# Reading a Nanobody Interface, One Substitution at a Time

The surface covered by this binder is a mostly stranded face of the target, where Tyr19, Leu33, Ala56 and Ile58 offer greasy or aromatic footing. Around them lie charged residues, among them Asp50, Asp53 and Glu84 (acidic) and Arg26 and Lys82 (basic). The target is a DUF2185 domain-containing protein from a Planctomycetota bacterium, and the binder is a nanobody of 122 residues. Both chains are numbered sequentially, not by an antibody scheme.

Target sequence: MSDHSTVWPFDEPSNVAVYTSTHVMRAGLPVLLVTHDDGDGAWQFHYGGDVEDVDAMIVALASVLKLHPELSELADLPYGWKAERESPEHPWVRKPRVDS

Starting nanobody, the first current lead: QVQLVESGGGLVQAGGSLRLSCAASGRTDSVLAVGWFRQAPGKERDIVAAIRLYSGSTWYADSVKGRFTISRDNAKNTVYLQMNSLKPEDTAVYYCNAVLTSDDPRLLKGSWGQGTQVTVSS

Here is the predicted structure of the unmutated complex.
């Protein structure tokens, strides 16, 4: 019944698709920009710089959280919002996205 | 704009095979990666397989590894899902999703197809 050790923090299942890049998944760069898109409801996790065409990835949400477990604190980021930080030592700043 | 159209679904007996197609039209040069997803009644839409179009690298959910193969034909702007050894639990609507370039170069965009029904009878 209630297990003290494991709670999946997102509303979406662990195997939902998210958009990201090789910078996050392979190069080990920190995640500095997160969006929860209001169009298709997708999550995106990015290093904050430009994403080149060759670097774009679709992965399971759990794969990102395995590499970057601190991102679970953003699980309550509403649809249509973004979160940004300057570095892993800075707090997230959450804002509605202005683009649609 | 990118439009995605899935095809190739249908009714098949367990153990059978189907090949799904995801045909892209419009700004197809903006398509960077394609994923196949499925949604059974009353369930969430789950990722099944993905392919990055420039590298050709692929990913598969554990439940389909060894049975399903994702592939691409860039000349036709089409991504395929070859489904072998089908089981009743593979019954779902199958959707393709494309990751696209965005006006914001730090971000991406997504586009979904309308889905194609796959029904596997026991």
């Amino acid at each position: 019944m209630s297990d003290h050790s494991t709670v999946w923090p997102f509303d979406e299942p662990s195997n939902v698709a998210v958009y990201t890049s090789t910078h996050v998944m392979r190069a080990g760069l920190p995640v500095l920009l997160v969006t929860h898109d209001d169009g298709d409801g997708a999550w995106q996790f990015h290093y904050g710089g430009d994403v080149e065409d060759v670097d774009a990835m679709i992965v399971a949400l759990a794969s990102v959280l395995k590499l970057h477990p601190e991102l679970s604190e953003l699980a309550d980021l509403p649809y249509g919002w973004k979160a940004e930080r300057e570095s892993p030592e800075h707090p997230w700043v959450r804002k509605p996205r202005v683009d649609s | 704009q990118v439009q995605l159209v899935e095809s190739g679904g249908g009714l098949v007996q367990a153990g059978g095979s189907l090949r799904l197609s995801c045909a892209a039209s419009g700004r197809t040069d903006s398509v960077l990666a394609v994923g196949w997803f499925r949604q059974a009644p009353g369930k969430e839409r789950d990722i099944v397989a993905a392919i990055r179009l420039y590298s050709g690298s692929t990913w598969y959910a554990d439940s389909v590894k060894g049975r399903f193969t994702i592939s691409r034909d860039n000349a036709k702007n089409t991504v395929y899902l070859q489904m072998n050894s089908l089981k009743p639990e593979d019954t779902a609507v199958y959707y393709c999703n494309a990751v696209l370039t965005s006006d914001d170069p730090r971000l991406l965009k997504g586009s979904w197809g309308q889905g194609t029904q796959v029904t596997v009878s026991s």

In the starting complex, the third binding loop (CDR3) did most of the work. Its Leu107 and Leu108 sat against the strands, and its Arg106 paired with the target's Glu84. CDR1 and CDR2 added contacts near Asp53 and Ala56, while framework residues touched the target's Ala17, Pro13 and Asn15.

The structures and outcomes below were all computed, not measured: each effect was read from a predicted complex, judged at its binding interface. Whether any of these designs really binds is unknown.

## 1. Isoleucine in place of Leu107

Where isoleucine took the place of Leu107 in CDR3, the binder's predicted affinity slipped, and the current lead stayed. Leu107 had packed against the target's Leu33 and Thr35. Ile107 kept Leu33 but exchanged Thr35 for His46. Both side chains are greasy and equal in size, so the branched shape of isoleucine probably suited this spot less well.

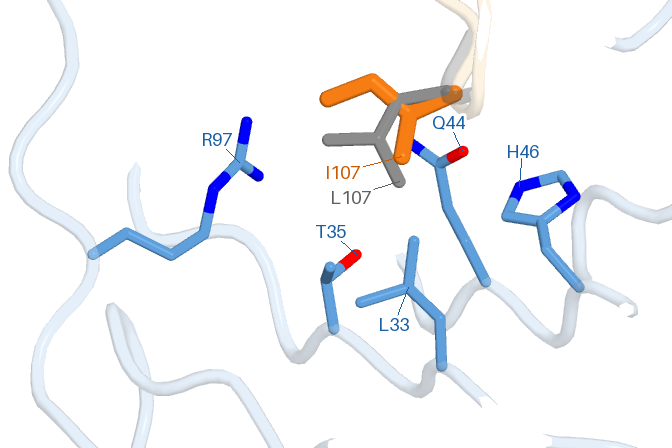
Isoleucine in place of Leu107, with the old side chain in gray, the new one in orange and target residues, including Leu33, Thr35 and His46, in blue. Dashes in these pictures mark polar contacts in a single prediction; a bond that most other predictions lack is treated as absent in the text.

## 2. Tyrosine in place of Leu32, serine in place of Gly110

Versus the current lead, the mutant with tyrosine for Leu32 (CDR1) and serine for Gly110 (CDR3) was predicted to bind far worse, and it was dropped. Tyr32 kept its predecessor's contacts with the target's Asp53 and Ala56 and added Glu52. Ser110 packed on Tyr19 and hydrogen-bonded to Asp40, both only grazed by Gly110. Elsewhere, Leu108 gained Val51 while Ala33 lost Ile58. These contacts do not explain so large a drop, nor which substitution caused it.

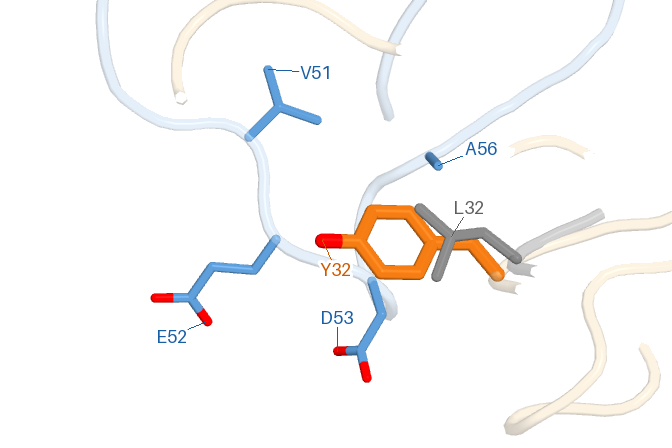
Tyrosine in place of Leu32, near the target's Glu52, Asp53 and Ala56.

## 3. Leucine in place of Pro105

Once leucine was introduced in place of Pro105 in CDR3, the predicted interaction with the target weakened, so the current lead was kept. Both residues packed on the target's Asp50 and shared a backbone-to-backbone hydrogen bond with Val51, and Trp112 even gained contact with Asp40. The contacts therefore don't show the cause. Proline is the more rigid residue, and a looser loop may have been the cost.

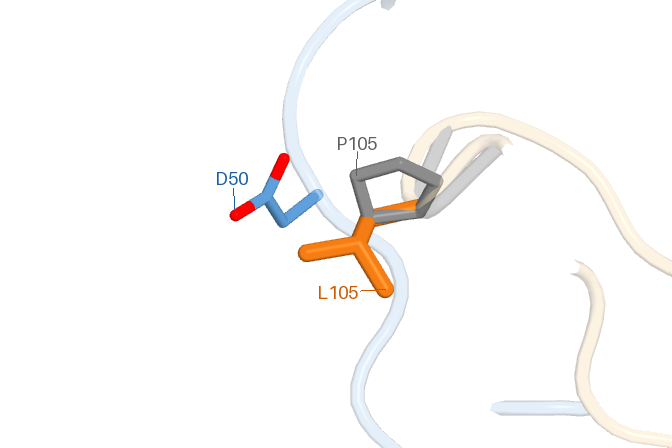
Leucine in place of Pro105, beside the target's Asp50.

## 4. Glutamine in place of Leu107, serine in place of Leu108

Glutamine for Leu107 and serine for Leu108, both in CDR3, were computed together against the current lead; the predicted outcome was strongly negative for binding, and the lead did not change. Leu107 had packed on the target's Leu33 and Thr35. Leu108 had packed on Tyr19, His46 and Ala56, and its backbone had hydrogen-bonded to Gln44. Neither replacement could be placed reliably. Swapping two greasy side chains for polar ones probably cost the loop its grip, though the two effects can't be separated.

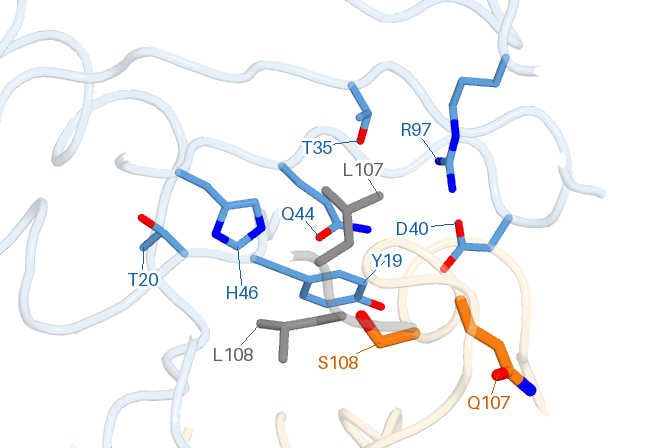
Glutamine in place of Leu107 and serine in place of Leu108, laid onto the earlier design's pose near the target's Tyr19, Thr35, Gln44 and His46.

## 5. Glutamate in place of Asn97, serine in place of Gly110

The paired mutation of Asn97 to glutamate and Gly110 to serine, both in CDR3, was predicted to compromise affinity for the target severely, and it was not carried forward. Glu97 kept its predecessor's packing and hydrogen bond at the target's Tyr19, but brought a negative charge close to Asp40. Ser110 packed on Tyr19 and hydrogen-bonded to Asp40. Repulsion between Glu97 and Asp40 is a plausible contributor, although serine's share is unknown.

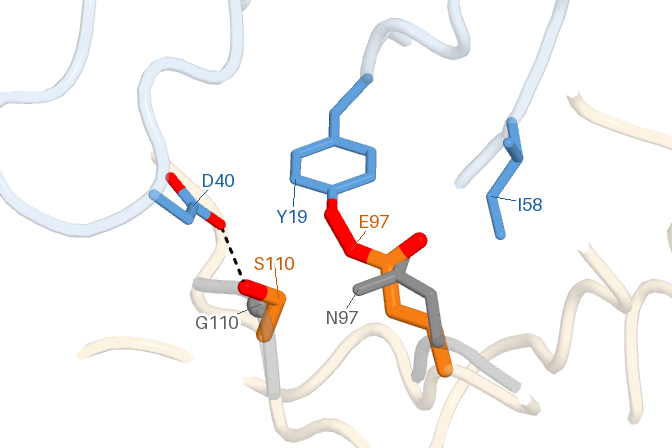
Glutamate in place of Asn97 and serine in place of Gly110, near the target's Tyr19 and Asp40.

## 6. Phenylalanine in place of Ser57

Where phenylalanine replaced Ser57 in CDR2, the binder's affinity was predicted to fall a long way, leaving the current lead in place. Ser57 had only grazed the target's Arg26, and so did Phe57. The one recorded loss was elsewhere, where Ala33 let go of Ile58. That seems too little to explain the size of the drop; a large aromatic ring may simply have been hard to accommodate at this edge.

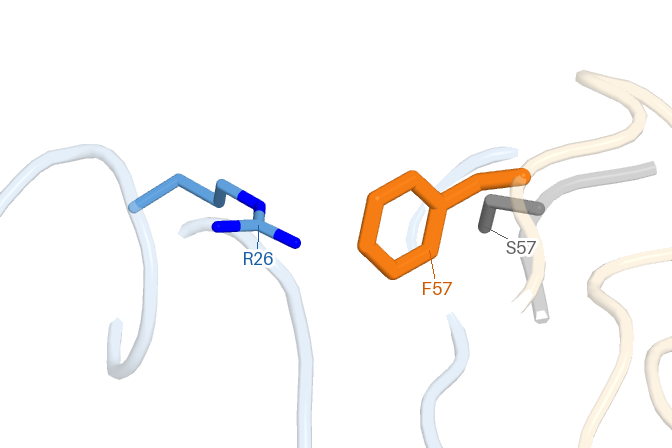
Phenylalanine in place of Ser57, near the target's Arg26.

## 7. Glutamine in place of Arg106

Versus the current lead, the mutant with glutamine for Arg106 in CDR3 was predicted to bind about equally well; with no gain, the lead stayed. Arg106 had packed on the target's Leu33, Gly48 and Gly49 and formed a salt bridge with Glu84, with Lys82's like charge nearby. Gln106 gave up the salt bridge, kept both glycines and hydrogen-bonded to the backbone of Gly48. Phe37 also gained Ile58. The new hydrogen bond probably helped offset the lost charge pairing.

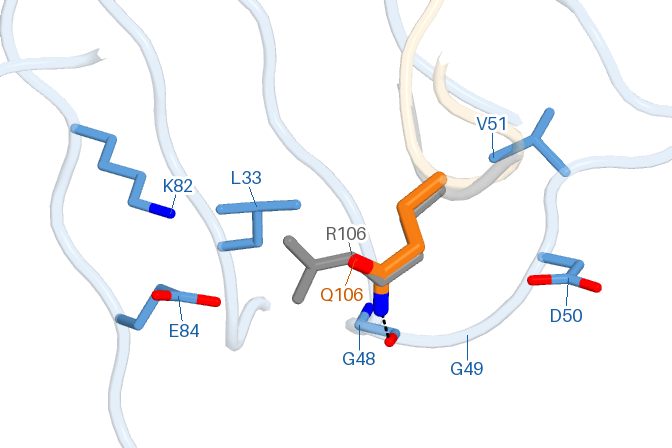
Glutamine in place of Arg106, near the target's Gly48, Gly49, Lys82 and Glu84.

## 8. Glycine in place of Arg106

Once glycine was introduced in place of Arg106, the predicted interaction between binder and target weakened greatly, and the current lead was retained. The salt bridge with the target's Glu84 disappeared, and only faint touches remained, at Leu33, His46, Gly49, Asp50 and Val51. Glycine has no side chain with which to pack or pair. Set beside glutamine's result, this suggests the site needs a side chain that reaches the target, but not necessarily a charged one.

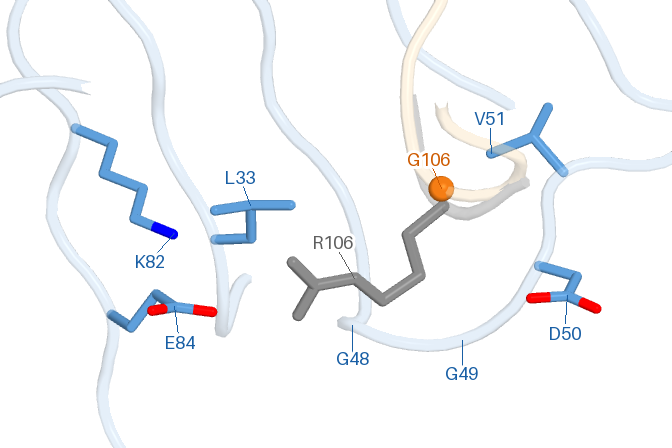
Glycine in place of Arg106, near the target's Leu33, Gly49 and Glu84.

## 9. Leucine in place of Asn97, arginine in place of Gly110

Leucine for Asn97 and arginine for Gly110, both in CDR3, were computed together against the current lead; the predicted outcome was positive for binding, and this mutant became the new lead. Leu97 kept its packing on the target's Tyr19 but lost the hydrogen bond there. Where Gly110 had only grazed the target, Arg110 packed on Tyr19 and formed salt bridges with Asp37 and Asp40. A positive charge facing two acidic residues is a likely source of the gain, but the pair was tested as one.

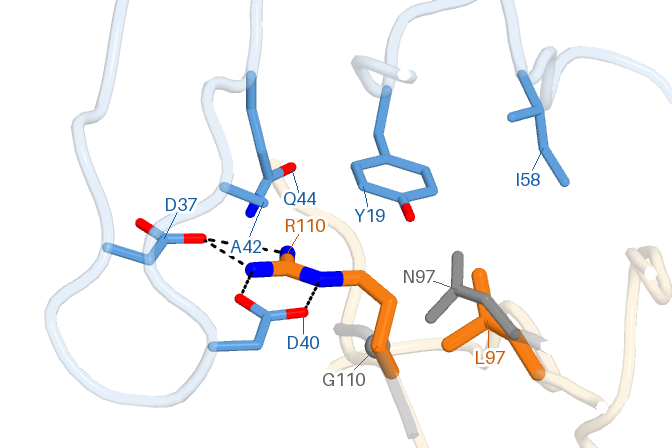
Leucine in place of Asn97 and arginine in place of Gly110, near the target's Tyr19, Asp37 and Asp40.

## 10. Tyrosine in place of Arg110

The mutation of Arg110 to tyrosine was predicted to compromise affinity for the target severely, so the current lead kept its arginine. Arg110 had packed on the target's Tyr19 and bridged to Asp37 and Asp40, whereas Tyr110 could not be placed reliably. Tyrosine is bulky enough to pack, but it carries no positive charge to answer the two aspartates, which probably mattered here.

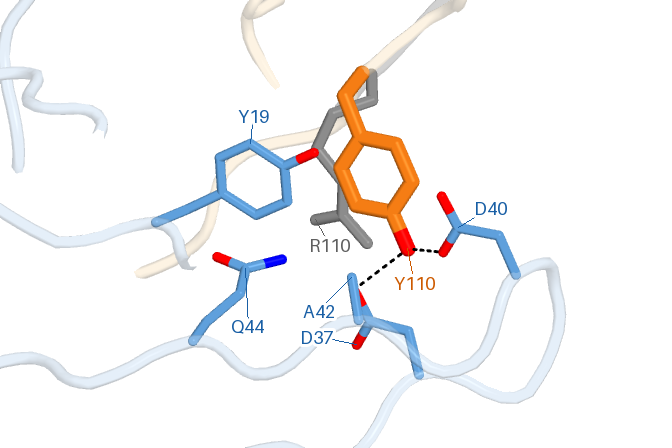
Tyrosine in place of Arg110, near the target's Tyr19, Asp37 and Asp40.

## 11. Aspartate in place of Tyr54, lysine in place of Arg106

Where aspartate replaced Tyr54 (CDR2) and lysine replaced Arg106 (CDR3), the binder's predicted affinity dropped sharply, and the current lead stood. Tyr54 had packed on the target's Asp53 and Val54; Asp54 only grazed Val54. Lys106 hydrogen-bonded to the backbone of Gly48 and packed on it, but lost Leu33, Gly49 and the Glu84 salt bridge. Placing an acidic residue where the target has Asp53 was probably unfavorable, though lysine's part can't be singled out.

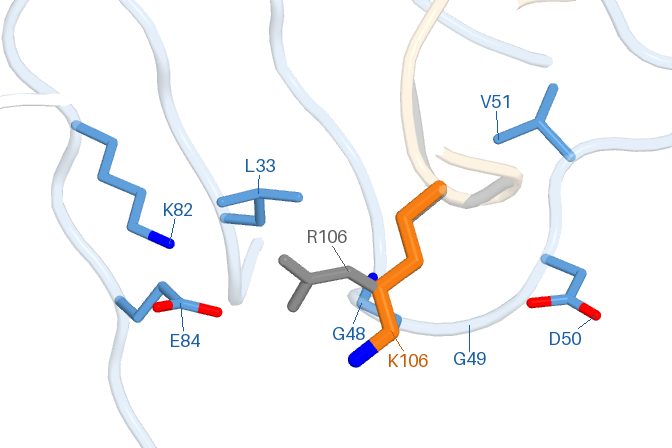
Lysine in place of Arg106, near the target's Leu33, Gly48, Gly49 and Glu84.

## 12. Arginine in place of Thr101, asparagine in place of Arg106

Versus the current lead, the mutant with arginine for Thr101 and asparagine for Arg106, both in CDR3, was predicted to bind worse, and it was set aside. Arg101 packed on the target's Asp53 and formed a salt bridge with it, where Thr101 had only grazed it. Asn106 hydrogen-bonded to the backbone of Gly48 and packed on Gly49, but lost Leu33 and Glu84. Asparagine is shorter than arginine, so its reduced reach may have outweighed the new salt bridge.

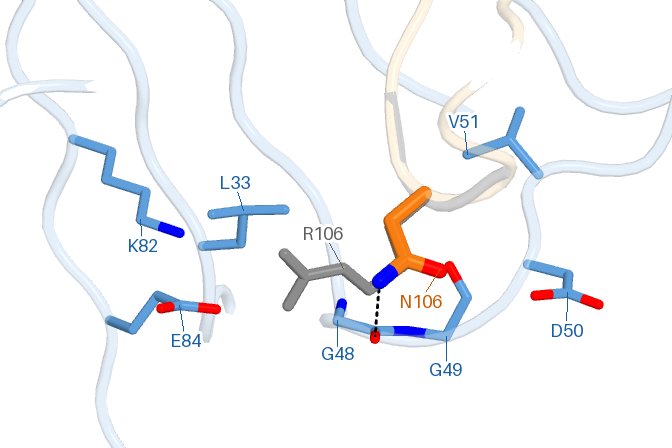
Asparagine in place of Arg106, near the target's Gly48, Gly49 and Glu84.

## 13. Phenylalanine in place of Leu108

Once phenylalanine was introduced in place of Leu108 in CDR3, the predicted interaction between binder and target strengthened, and this mutant became the new lead. In the previous lead, Leu108 had packed on the target's His46 and Ala56, with its backbone hydrogen-bonded to Gln44. Phe108 preserved all of that and added Val51. Its larger, greasy ring probably covered more of this patch.

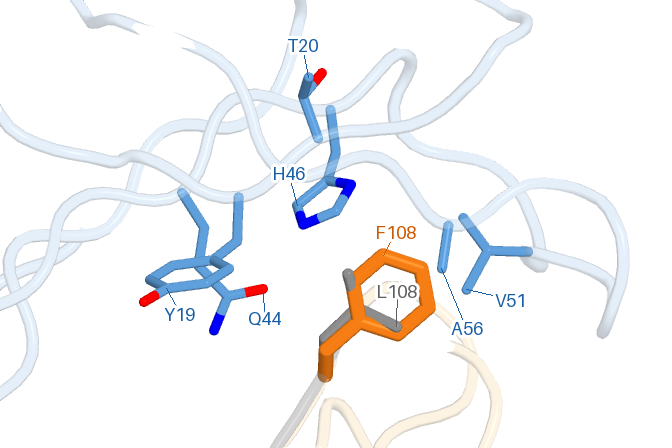
Phenylalanine in place of Leu108, near the target's Gln44, His46, Val51 and Ala56.

## 14. Serine in place of Arg110

Serine for Arg110 was computed against the current lead; the predicted outcome was strongly negative for binding, and arginine was kept. Ser110 only grazed the target's Tyr19 and Asp40, and both salt bridges were gone. Arg52 gained a hydrogen bond to the backbone of Ala56 and Trp112 gained Asp40, while Ile47 lost Ile58 and Leu107 lost Gln44. Serine is short and uncharged, so it probably could not replace arginine's pairing with the aspartates.

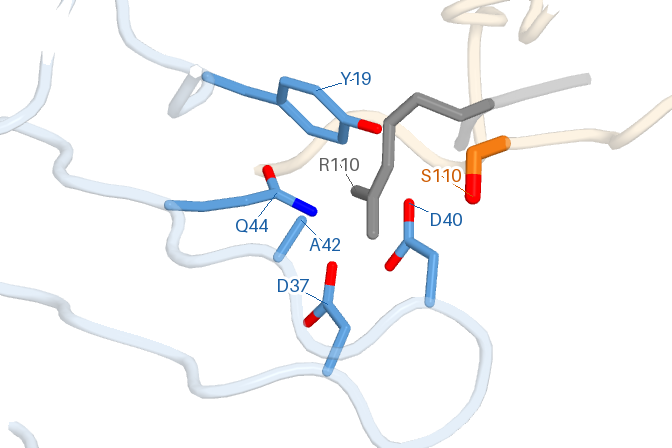
Serine in place of Arg110, near the target's Tyr19, Asp37 and Asp40.

## 15. Glycine in place of Arg106, serine in place of Arg110

The double mutation of Arg106 to glycine and Arg110 to serine was predicted to compromise affinity for the target severely, and the current lead was unchanged. It removed the salt bridges to the target's Glu84, Asp37 and Asp40 together, and neither new residue could be placed reliably. The loss of two positive charges facing acidic partners probably contributed; each substitution had also fared far worse alone, glycine in an earlier lead.

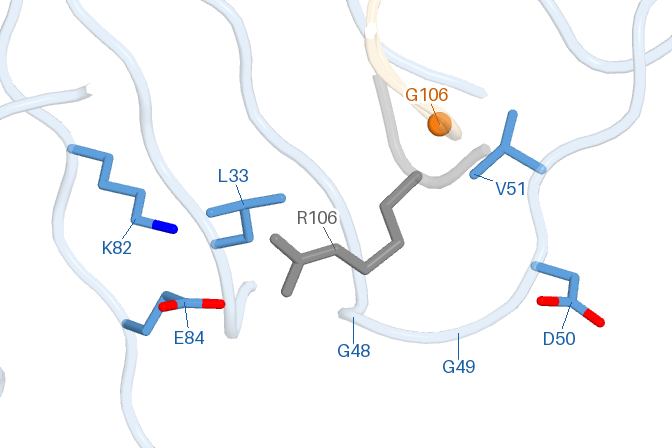
Glycine in place of Arg106, near the target's Gly48, Gly49, Lys82 and Glu84.

## 16. Asparagine in place of Asp104

Where asparagine replaced Asp104 in CDR3, the binder's affinity was predicted to be roughly preserved, and the current lead remained. Asp104 had sat near the like charge of the target's Asp99. Asn104 made no lasting contact with the target, and Arg106 no longer lay close to Lys82. Removing a repulsion might be expected to help, so its cost here was probably small.

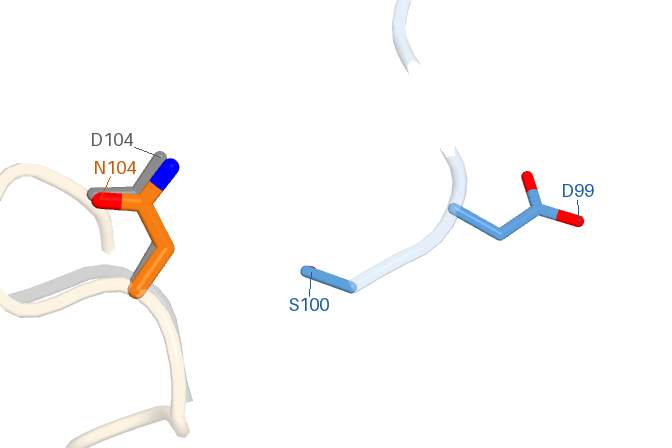
Asparagine in place of Asp104, near the target's Asp99 and Ser100.

## 17. Arginine in place of Leu107

Versus the current lead, the mutant with arginine for Leu107 was predicted to bind far worse, and leucine was retained. Leu107 had packed on the target's Leu33, Thr35 and Gln44. Arg107 lost all three and lay against Arg97 instead, a residue of the same charge. Repulsion there, along with the lost greasy contact, probably explains much of the drop.

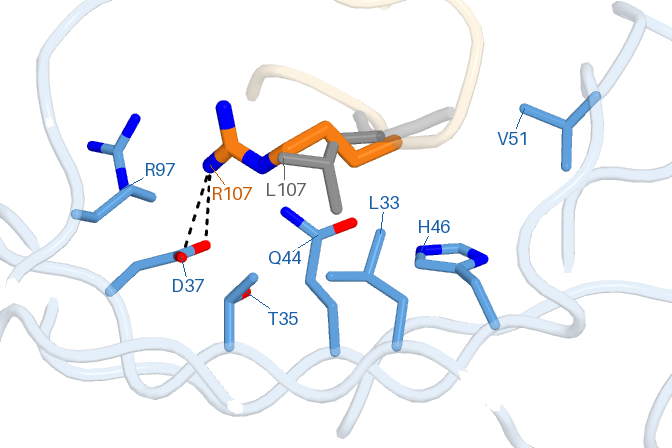
Arginine in place of Leu107, near the target's Leu33, Thr35, Gln44 and Arg97.

## 18. Phenylalanine in place of Leu32, lysine in place of Gly35

Once phenylalanine was introduced for Leu32 and lysine for Gly35, both in CDR1, the predicted interaction between binder and target weakened greatly, and the current lead held. Leu32 had packed on the target's Ala56, and Gly35 had grazed Ile58. Neither new side chain could be placed reliably. A long, charged lysine near greasy Ile58 was probably unwelcome, but phenylalanine's share remains open.

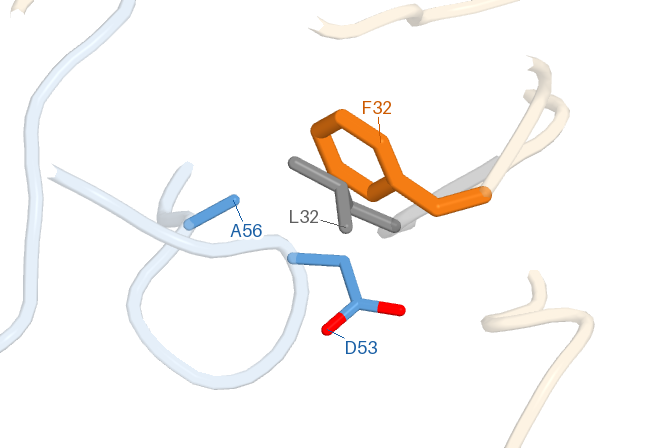
Phenylalanine in place of Leu32, near the target's Asp53 and Ala56.

## 19. Isoleucine in place of Val31, serine in place of Arg110

Isoleucine for Val31 (CDR1) and serine for Arg110 (CDR3) were computed together against the current lead; the predicted outcome was strongly negative for binding, and the lead was kept. Val31 had made no lasting contact with the target, while Arg110 had held Tyr19, Asp37 and Asp40. Neither replacement could be placed reliably. Losing arginine's charge probably accounts for much of this, as serine alone had also fared far worse; isoleucine's effect is unknown.

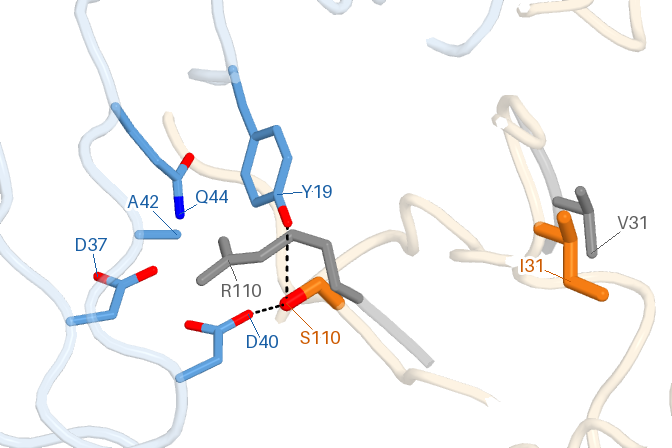
Isoleucine in place of Val31 and serine in place of Arg110, near the target's Tyr19, Asp37 and Asp40.

## The best design and what this target wants

The best design overall was the lead set by phenylalanine at position 108, which also carried leucine at 97 and arginine at 110. It was predicted to bind far better than the starting nanobody.

Final nanobody: QVQLVESGGGLVQAGGSLRLSCAASGRTDSVLAVGWFRQAPGKERDIVAAIRLYSGSTWYADSVKGRFTISRDNAKNTVYLQMNSLKPEDTAVYYCLAVLTSDDPRLFKRSWGQGTQVTVSS

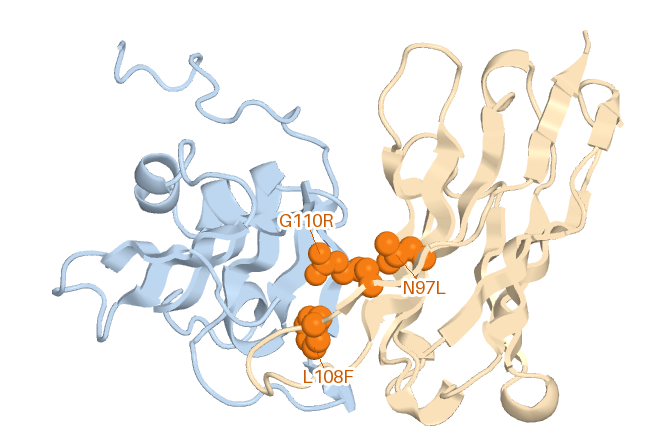
The whole final complex, with the target in pale blue, the binder in pale orange and the side chains that differ from the start as orange spheres.

The predictions favor a CDR3 that combines greasy packing with well-placed positive charge. At position 110, they favor arginine, facing the target's Asp37 and Asp40; in its place, both serine and tyrosine fared far worse. At 108, a large greasy side chain suits the patch around His46, Val51 and Ala56, with phenylalanine favored over leucine. At 107, leucine is preferred: isoleucine was worse and arginine, drawn toward the target's Arg97, far worse.

Position 106 needs a side chain that reaches Gly48 and Gly49. Arginine and glutamine were predicted to serve about equally, while glycine failed badly; lysine and asparagine were tried only alongside other substitutions, so their own effects are unsettled. Proline is favored at 105. Leucine at 97 packs on Tyr19, but it was tested only together with arginine at 110, so its own value is unproven.

Outside CDR3, the predictions advise against phenylalanine at 57. They also lean toward keeping leucine at 32 and tyrosine at 54, though changes there always came with a partner. Position 104 seems tolerant, at least of asparagine. Above all, they caution against giving up the positive charge opposite Asp37 and Asp40, or placing a new one beside Arg97.